Researcher: The binder covers a patch of strands and adjoining loops, rich in charged side chains, on a DUF2963 domain-containing protein from Bacteroidota.

The target sequence is: MKRILLFVLLAALSVPGFAQSQLDAATLAKREARKNLVIKEWNTDAKSKTKWLDRITKYDDQGRKIEQIEYNQYGMAWREVYEYDPEVGKIIKETKYDAKNKPSLVRKYEYNEDGTKKKQYNYSPTGRLLTVKVFEYSSE

The starting antibody Fv is: VH: QVQLVQSGAEVKKPGASVKVSCKASGNTFTNHGIHWVRQAPGQGLEWMGYILPYNGEAKYNEKFKGKATMTSDTSASTAYMELSSLRSDDTAVYYCARRKYVLLTLHYWGQGTTVTVSS VL: DIVMTQSPSTLSASVGDRVTITCKASQSIGIDLAWYQQKPGKAPKLLISDASILQSGVPSRFSGSGSGTEFTLTISSLQPDDFATYFCQQYKKLPRTFGQGTKLEIK

Folding the sequences together gives this model.
Amino acid sequence: MKRILLFVLLAALSVPGFAQSQLDAATLAKREARKNLVIKEWNTDAKSKTKWLDRITKYDDQGRKIEQIEYNQYGMAWREVYEYDPEVGKIIKETKYDAKNKPSLVRKYEYNEDGTKKKQYNYSPTGRLLTVKVFEYSSE
Amino acid sequence: QVQLVQSGAEVKKPGASVKVSCKASGNTFTNHGIHWVRQAPGQGLEWMGYILPYNGEAKYNEKFKGKATMTSDTSASTAYMELSSLRSDDTAVYYCARRKYVLLTLHYWGQGTTVTVSS
Amino acid sequence: DIVMTQSPSTLSASVGDRVTITCKASQSIGIDLAWYQQKPGKAPKLLISDASILQSGVPSRFSGSGSGTEFTLTISSLQPDDFATYFCQQYKKLPRTFGQGTKLEIK
Repeated sequence: MKRILLFVLLAALSVPGFAQSQLDAATLAKREARKNLVIKEWNTDAKSKTKWLDRITKYDDQGRKIEQIEYNQYGMAWREVYEYDPEVGKIIKETKYDAKNKPSLVRKYEYNEDGTKKKQYNYSPTGRLLTVKVFEYSSE
Repeated sequence: QVQLVQSGAEVKKPGASVKVSCKASGNTFTNHGIHWVRQAPGQGLEWMGYILPYNGEAKYNEKFKGKATMTSDTSASTAYMELSSLRSDDTAVYYCARRKYVLLTLHYWGQGTTVTVSS
Repeated sequence: DIVMTQSPSTLSASVGDRVTITCKASQSIGIDLAWYQQKPGKAPKLLISDASILQSGVPSRFSGSGSGTEFTLTISSLQPDDFATYFCQQYKKLPRTFGQGTKLEIK
């Protein structure tokens, strides 16, 4: 009885048709492995004598990337903050910050029913729509 | 074209329960949550929560936890909200609502279901 | 919970007037604010999302602005169809919360 239910639950979790989700199994597995992860990437010179920070990437308690900070010789060059659709679990908003830590660009995403990107909306920091990228898919 | 069609008006006595339905058509039922919003007579709007049809998970406004139970039936493309232990201050119009893909704002609304609780 | 406070609660105006309705959040919500119009006996209608993005089919006399904690809805030249109740809603944090509403009446 209970073992049969566990098999059904495991099969349901691995089969997209049981619940319609825009997240595939590979994405879910990557998120499970990255819970609360912070990655620091360091450069060194060819002789490994000096070391300087290049990038920091941060993941939340669900393993989702929430921040990426890029550095140059003057300090932070820019950073991006990622927000996720609470209902779908995909990236819905990206906010870019400039070297002075001021918002510089906001991107929002629209997805097709199959989970592929349909449109990218590019906004100013004050909410004015600047441009729209439209994704076109073909098999030729 | 997305449509949300709700069940008809209900008159109930205090202590009873009621189950309001919201049938969705025109887009994939399981992609986004079905939200519930109430409006007491002459009052403003209150967000009650949503149900995610794809996994059955509900998020409740804490104010309505224990009062409202949200469920869905994917095979019928229908969301439900049950109100238990009805009191006269549960008298309201109850709306179901749904967003578009790119926006978290509630674009599609049902016609509303009036629930009247009177002795 | 984020409290949304609208002002005024009631506004009397004439056709052709420019009207402004304000909405204040108890904490920063960025631009995660919507404006809805509701007529008696009908469901709310979404007018504006993300503080300033006019929805398709909404007349261009409607506009929204603001960020952080203070937001405005403006109707540049009031028309007879615009007499209704207007609600703001924040969706930055759960629970989503509405302002108490602004009833726009004929003067």

Numbering is sequential along each chain, with HC and LC marking the binder's heavy and light chains. How are the candidates judged?

Modeller: Every structure and outcome here is computed, with no assay behind it. Each candidate is built on the best design so far, the incumbent, and compared with it.

Researcher: Is the effect of HC Y54W on affinity positive, negative, or null?

Modeller: Null, as predicted. The CDR-H2 tyrosine lies against target A19, Q20 and S21, while tryptophan meets target Q22 and E87 instead. The trade appears even, and the starting design stays.

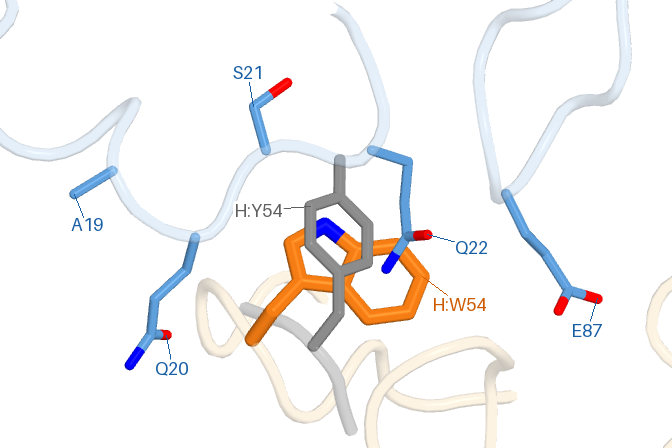
HC Y54W is shown with the old side chain gray, the new one orange, and target A19, Q20, S21, Q22 and E87 blue. These views use one predicted model apiece and draw its polar contacts as dashes; the text follows the consensus of the predictions, so the two can differ.

Researcher: Will the target be bound less tightly after HC Y54T?

Modeller: No, about equally tightly in the prediction. The smaller threonine retains only target Q20, suggesting that the ring's other contacts add little. Tyrosine stays.

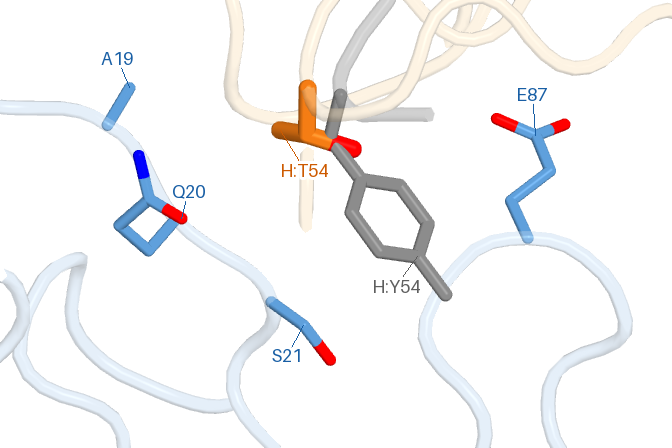
HC Y54T appears beside target A19, Q20, S21 and E87.

Researcher: Is HC N27R/Y50L tolerated without loss of affinity?

Modeller: No, predicted affinity falls sharply. In the incumbent, HC N27 grazes target E113 and HC Y50 rests against target E87. The candidate cannot be placed reliably, so its contacts are unknown, and neither change can be blamed alone.

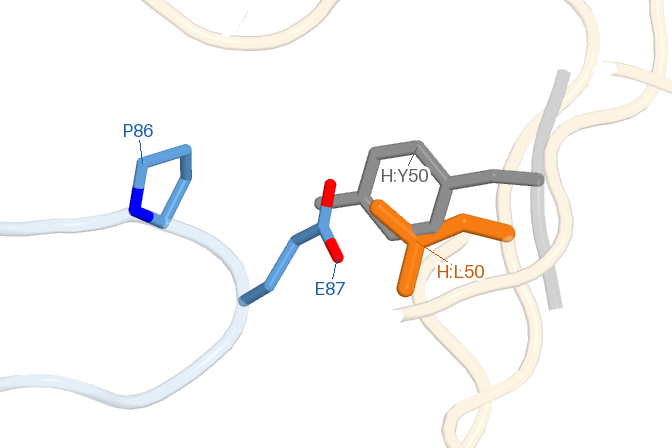
HC Y50L appears beside target P86 and E87.

Researcher: Which way does HC Y54W/LC R96Y move affinity, if at all?

Modeller: Upward, by prediction, making this the incumbent. HC W54 exchanges target A19, Q20 and S21 for Q22, E87 and V88. In CDR-L3, arginine's faint contact with target E87 becomes tyrosine's faint contact with P86. Hydrogen bonds appear from the HC T30 backbone to target Q22 and from HC Y50 to the target P86 backbone. HC R99 also settles against target E87, while HC Y101 leaves target E113. Since tryptophan alone is neutral, LC Y96 probably contributes, independently or together with it.

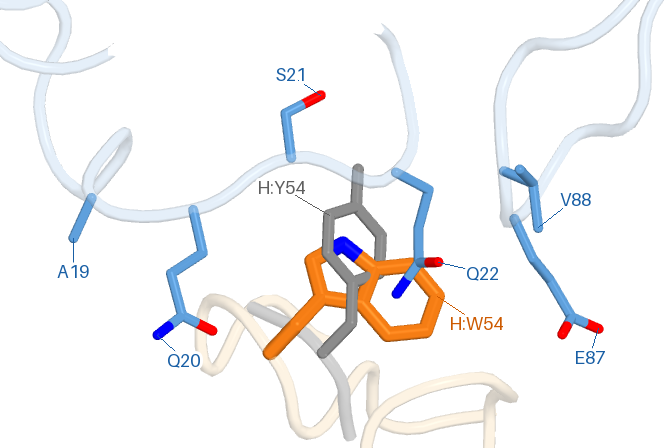
HC Y54W is shown among target A19, Q20, S21, Q22, E87 and V88.

Researcher: Does HC R99L/V102L loosen the hold on the target?

Modeller: Yes, modelled binding is far weaker. In the incumbent's CDR-H3, R99 forms salt bridges with target D85 and E87, and V102 touches target E110. No dependable pose emerges with the leucines. Losing the positive charge is a plausible cause, but this pair does not isolate it.

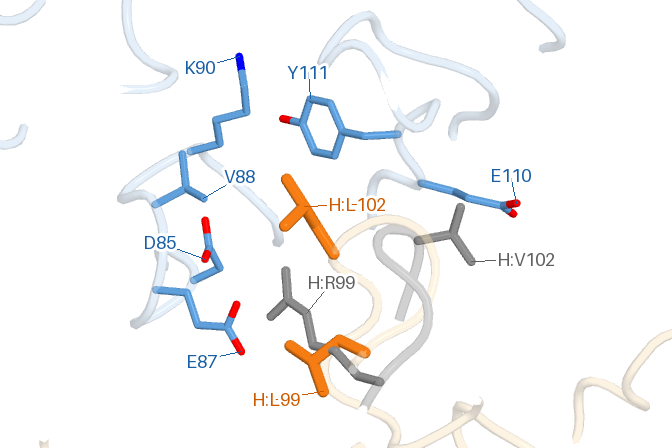
HC R99L/V102L is shown with target D85, E87, V88, K90, E110 and Y111.

Researcher: Can the binder take HC W54Y/R99Y without losing affinity?

Modeller: No, the predicted loss is large. The candidate gives up the tryptophan against target Q22, E87 and V88, and the arginine pairing with target D85 and E87. Where the tyrosines sit is uncertain, though a neutral ring cannot supply those salt bridges.

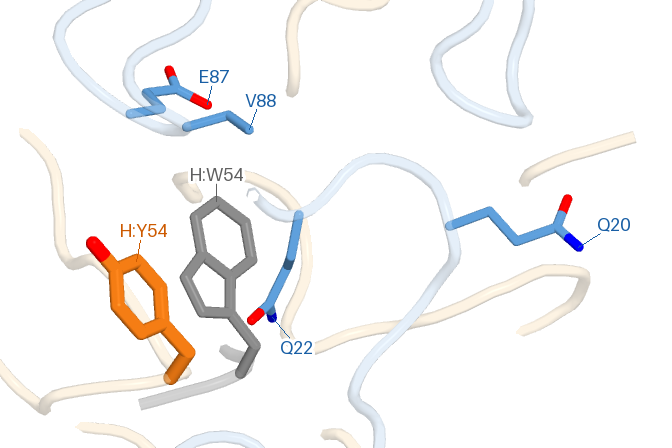
HC W54Y appears with target Q20, Q22, E87 and V88.

Researcher: Is HC R99K positive, negative, or neutral for affinity?

Modeller: Negative, in the prediction. Lysine keeps both salt bridges to target D85 and E87, so charge alone seems insufficient. HC T30 and W54 lose target Q22, despite gains elsewhere such as a hydrogen bond from HC H32 to target E113. Arginine's broad, flat guanidinium may hold a better overall arrangement.

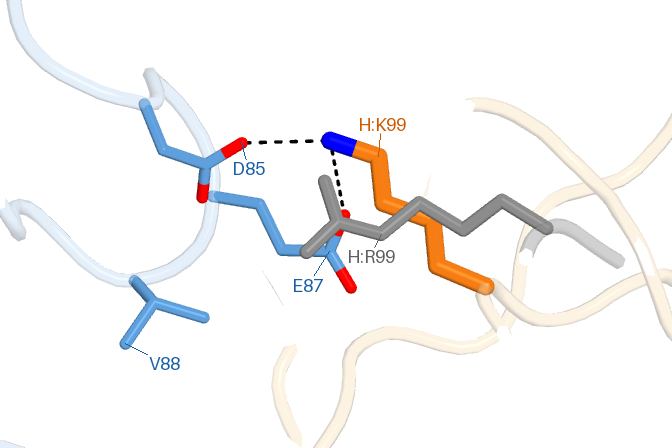
HC R99K is shown beside target D85, E87 and V88.

Researcher: Will binding be weaker with HC R99N?

Modeller: Yes, it is expected to be weaker. Asparagine replaces the salt bridges with a hydrogen bond to target E87, and the same contacts with target Q22 disappear. A new salt bridge between HC R98 and target E113 may cushion the loss. HC R99 stays.

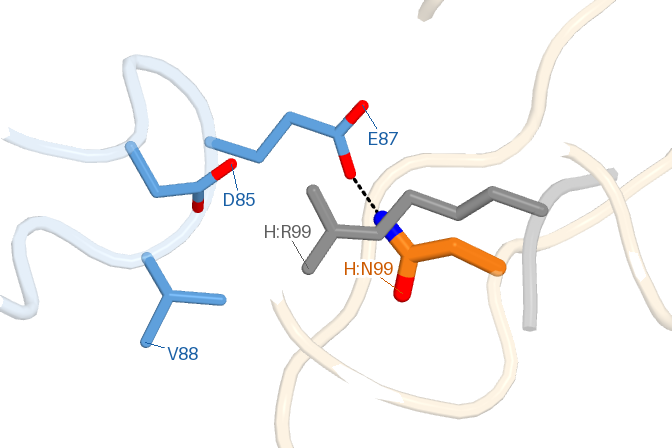
HC R99N appears with target D85, E87 and V88.

Researcher: Is LC G30S tolerated?

Modeller: Yes, and predicted affinity even improves, so it joins the incumbent. This CDR-L1 glycine has no consistent target contact, whereas serine hydrogen-bonds to target K93. A small hydroxyl apparently suits that lysine's amino group.

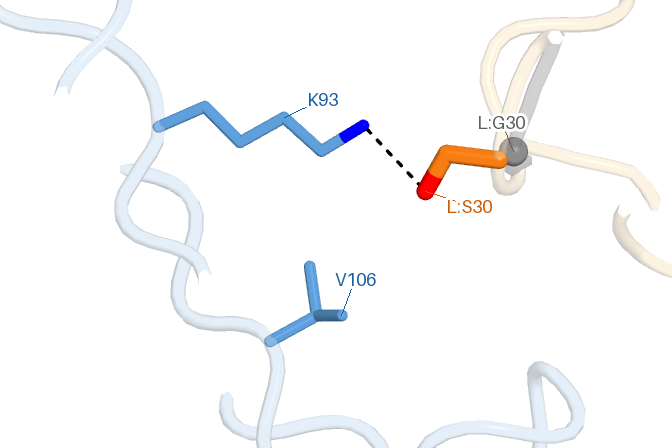
LC G30S is shown near target K93 and V106.

Researcher: What is the effect of HC L52R/LC I53P on affinity?

Modeller: Negative, as modelled, so neither is kept. HC R52 lies against target E87 as leucine does, without forming a salt bridge. In CDR-L2, isoleucine's packing against target Y123 and L129 gives way to proline's glancing contact with Y123 and G127. HC T30 also loses its bond to target Q22. Poorer packing may matter, but either change could be responsible.

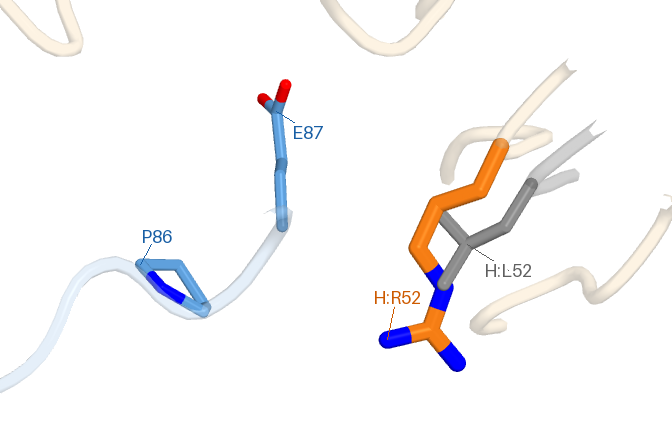
HC L52R appears beside target P86 and E87.

Researcher: Is the target held less tightly after LC S30R?

Modeller: Yes, far less tightly, by prediction. The serine that bonds to target K93 is gone, and the complex has no reliable arrangement. A long, positive side chain near that lysine could cause repulsion or crowding.

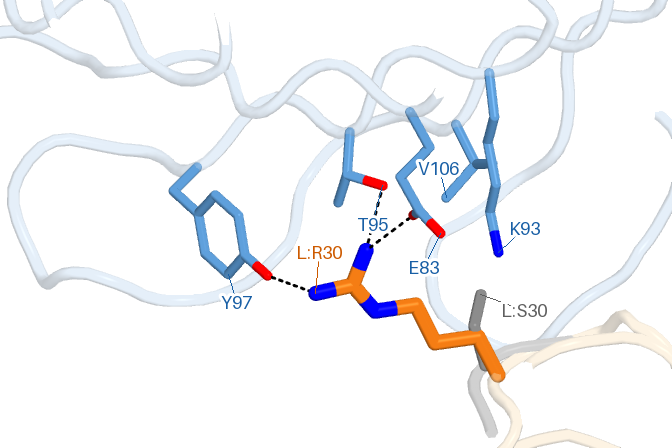
LC S30R is shown among target E83, K93, T95, Y97 and V106.

Researcher: Does affinity survive HC Y50F?

Modeller: Yes, computed affinity is essentially unchanged. Phenylalanine loses the hydrogen bond to the target P86 backbone but still rests against target E87, so the hydroxyl looks dispensable. The incumbent keeps tyrosine.

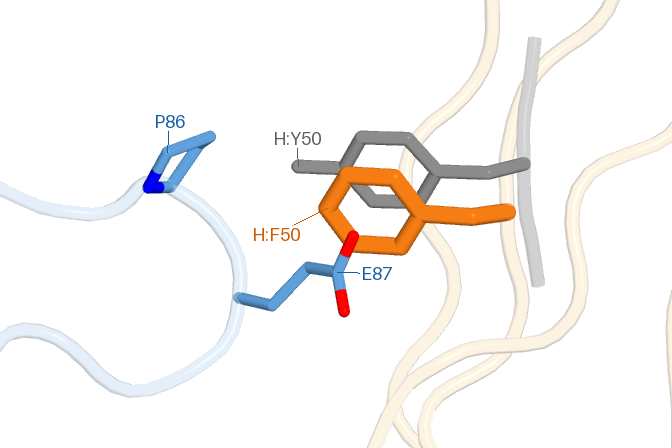
HC Y50F appears with target P86 and E87.

Researcher: Does HC H32D raise affinity, lower it, or leave it alone?

Modeller: It raises predicted affinity and is carried forward. The CDR-H1 histidine only brushes target E87, and aspartate puts a like charge near it, which does not explain a gain. The benefit may be indirect: HC Y101 gains packing against target N112, and HC V102 against target D85 and Y111.

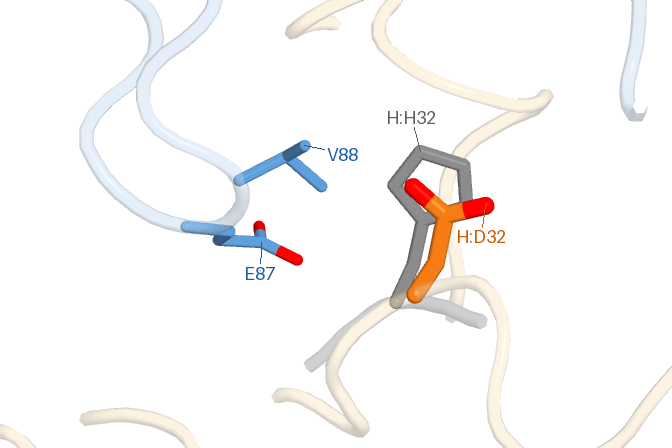
HC H32D is shown near target E87 and V88.

Researcher: Will HC R99H weaken binding?

Modeller: Yes, greatly, in the prediction. Histidine touches and hydrogen-bonds to target E87, but the salt bridges to D85 and E87 vanish. The HC T30 and N31 backbones lose their bonds to target Q22, although HC W54 picks up target F18. A shorter, mostly neutral side chain probably cannot serve both carboxylates.

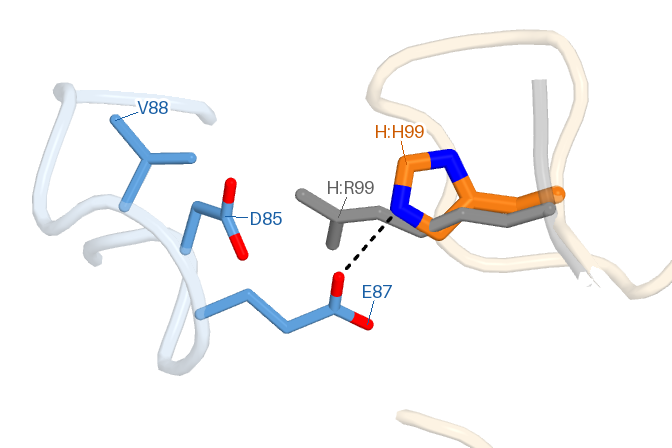
HC R99H appears beside target D85, E87 and V88.

Researcher: Is HC G33V tolerated without loss of affinity?

Modeller: No, modelled affinity drops steeply. This CDR-H1 glycine hydrogen-bonds through its backbone to target E87. With valine there is no trustworthy pose to inspect, but its branched side chain may obstruct that close approach or reshape the loop.

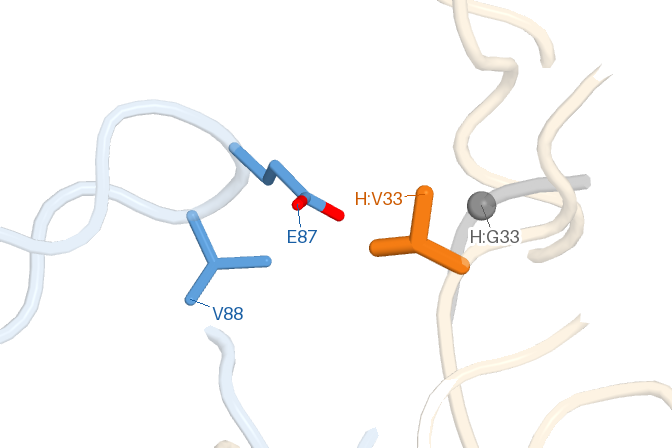
HC G33V is shown with target E87 and V88.

Researcher: Which candidate ranks highest overall?

Modeller: The one carrying HC H32D/Y54W and LC G30S/R96Y, which is predicted to bind far better than the start.

Its sequence is: VH: QVQLVQSGAEVKKPGASVKVSCKASGNTFTNDGIHWVRQAPGQGLEWMGYILPWNGEAKYNEKFKGKATMTSDTSASTAYMELSSLRSDDTAVYYCARRKYVLLTLHYWGQGTTVTVSS VL: DIVMTQSPSTLSASVGDRVTITCKASQSISIDLAWYQQKPGKAPKLLISDASILQSGVPSRFSGSGSGTEFTLTISSLQPDDFATYFCQQYKKLPYTFGQGTKLEIK

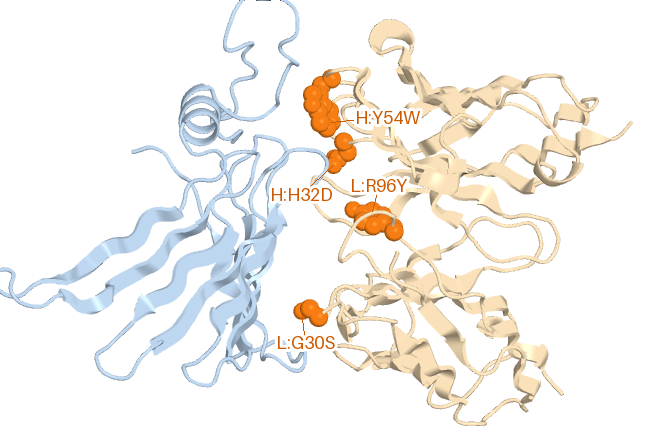
The whole final complex shows the target in pale blue and the binder in pale orange, with side chains that differ from the start as orange spheres.

Researcher: What does this target want from a binder?

Modeller: The predictions favor a close fit around the target's acidic D85 and E87 loop. Arginine at HC 99 pairs with both and outranks every replacement tried, even lysine. Target E87 also takes hydrogen bonds from HC H35 and the HC G33 backbone, with HC Y50, L52 and W54 packed around it. Either tyrosine or phenylalanine serves at HC 50. Tryptophan at HC 54 is favored alongside LC Y96, and aspartate at HC 32 is favored despite its charge.

On the strands, the predictions favor small, polar LC S30 beside target K93. The modelled complex also pairs LC D32 and D50 with target lysines and LC K92 with target E83, and sets HC L104 against target I92, though no candidate varies those positions. The changes to avoid are replacing HC R99, adding bulk at HC G33, and putting arginine at LC 30.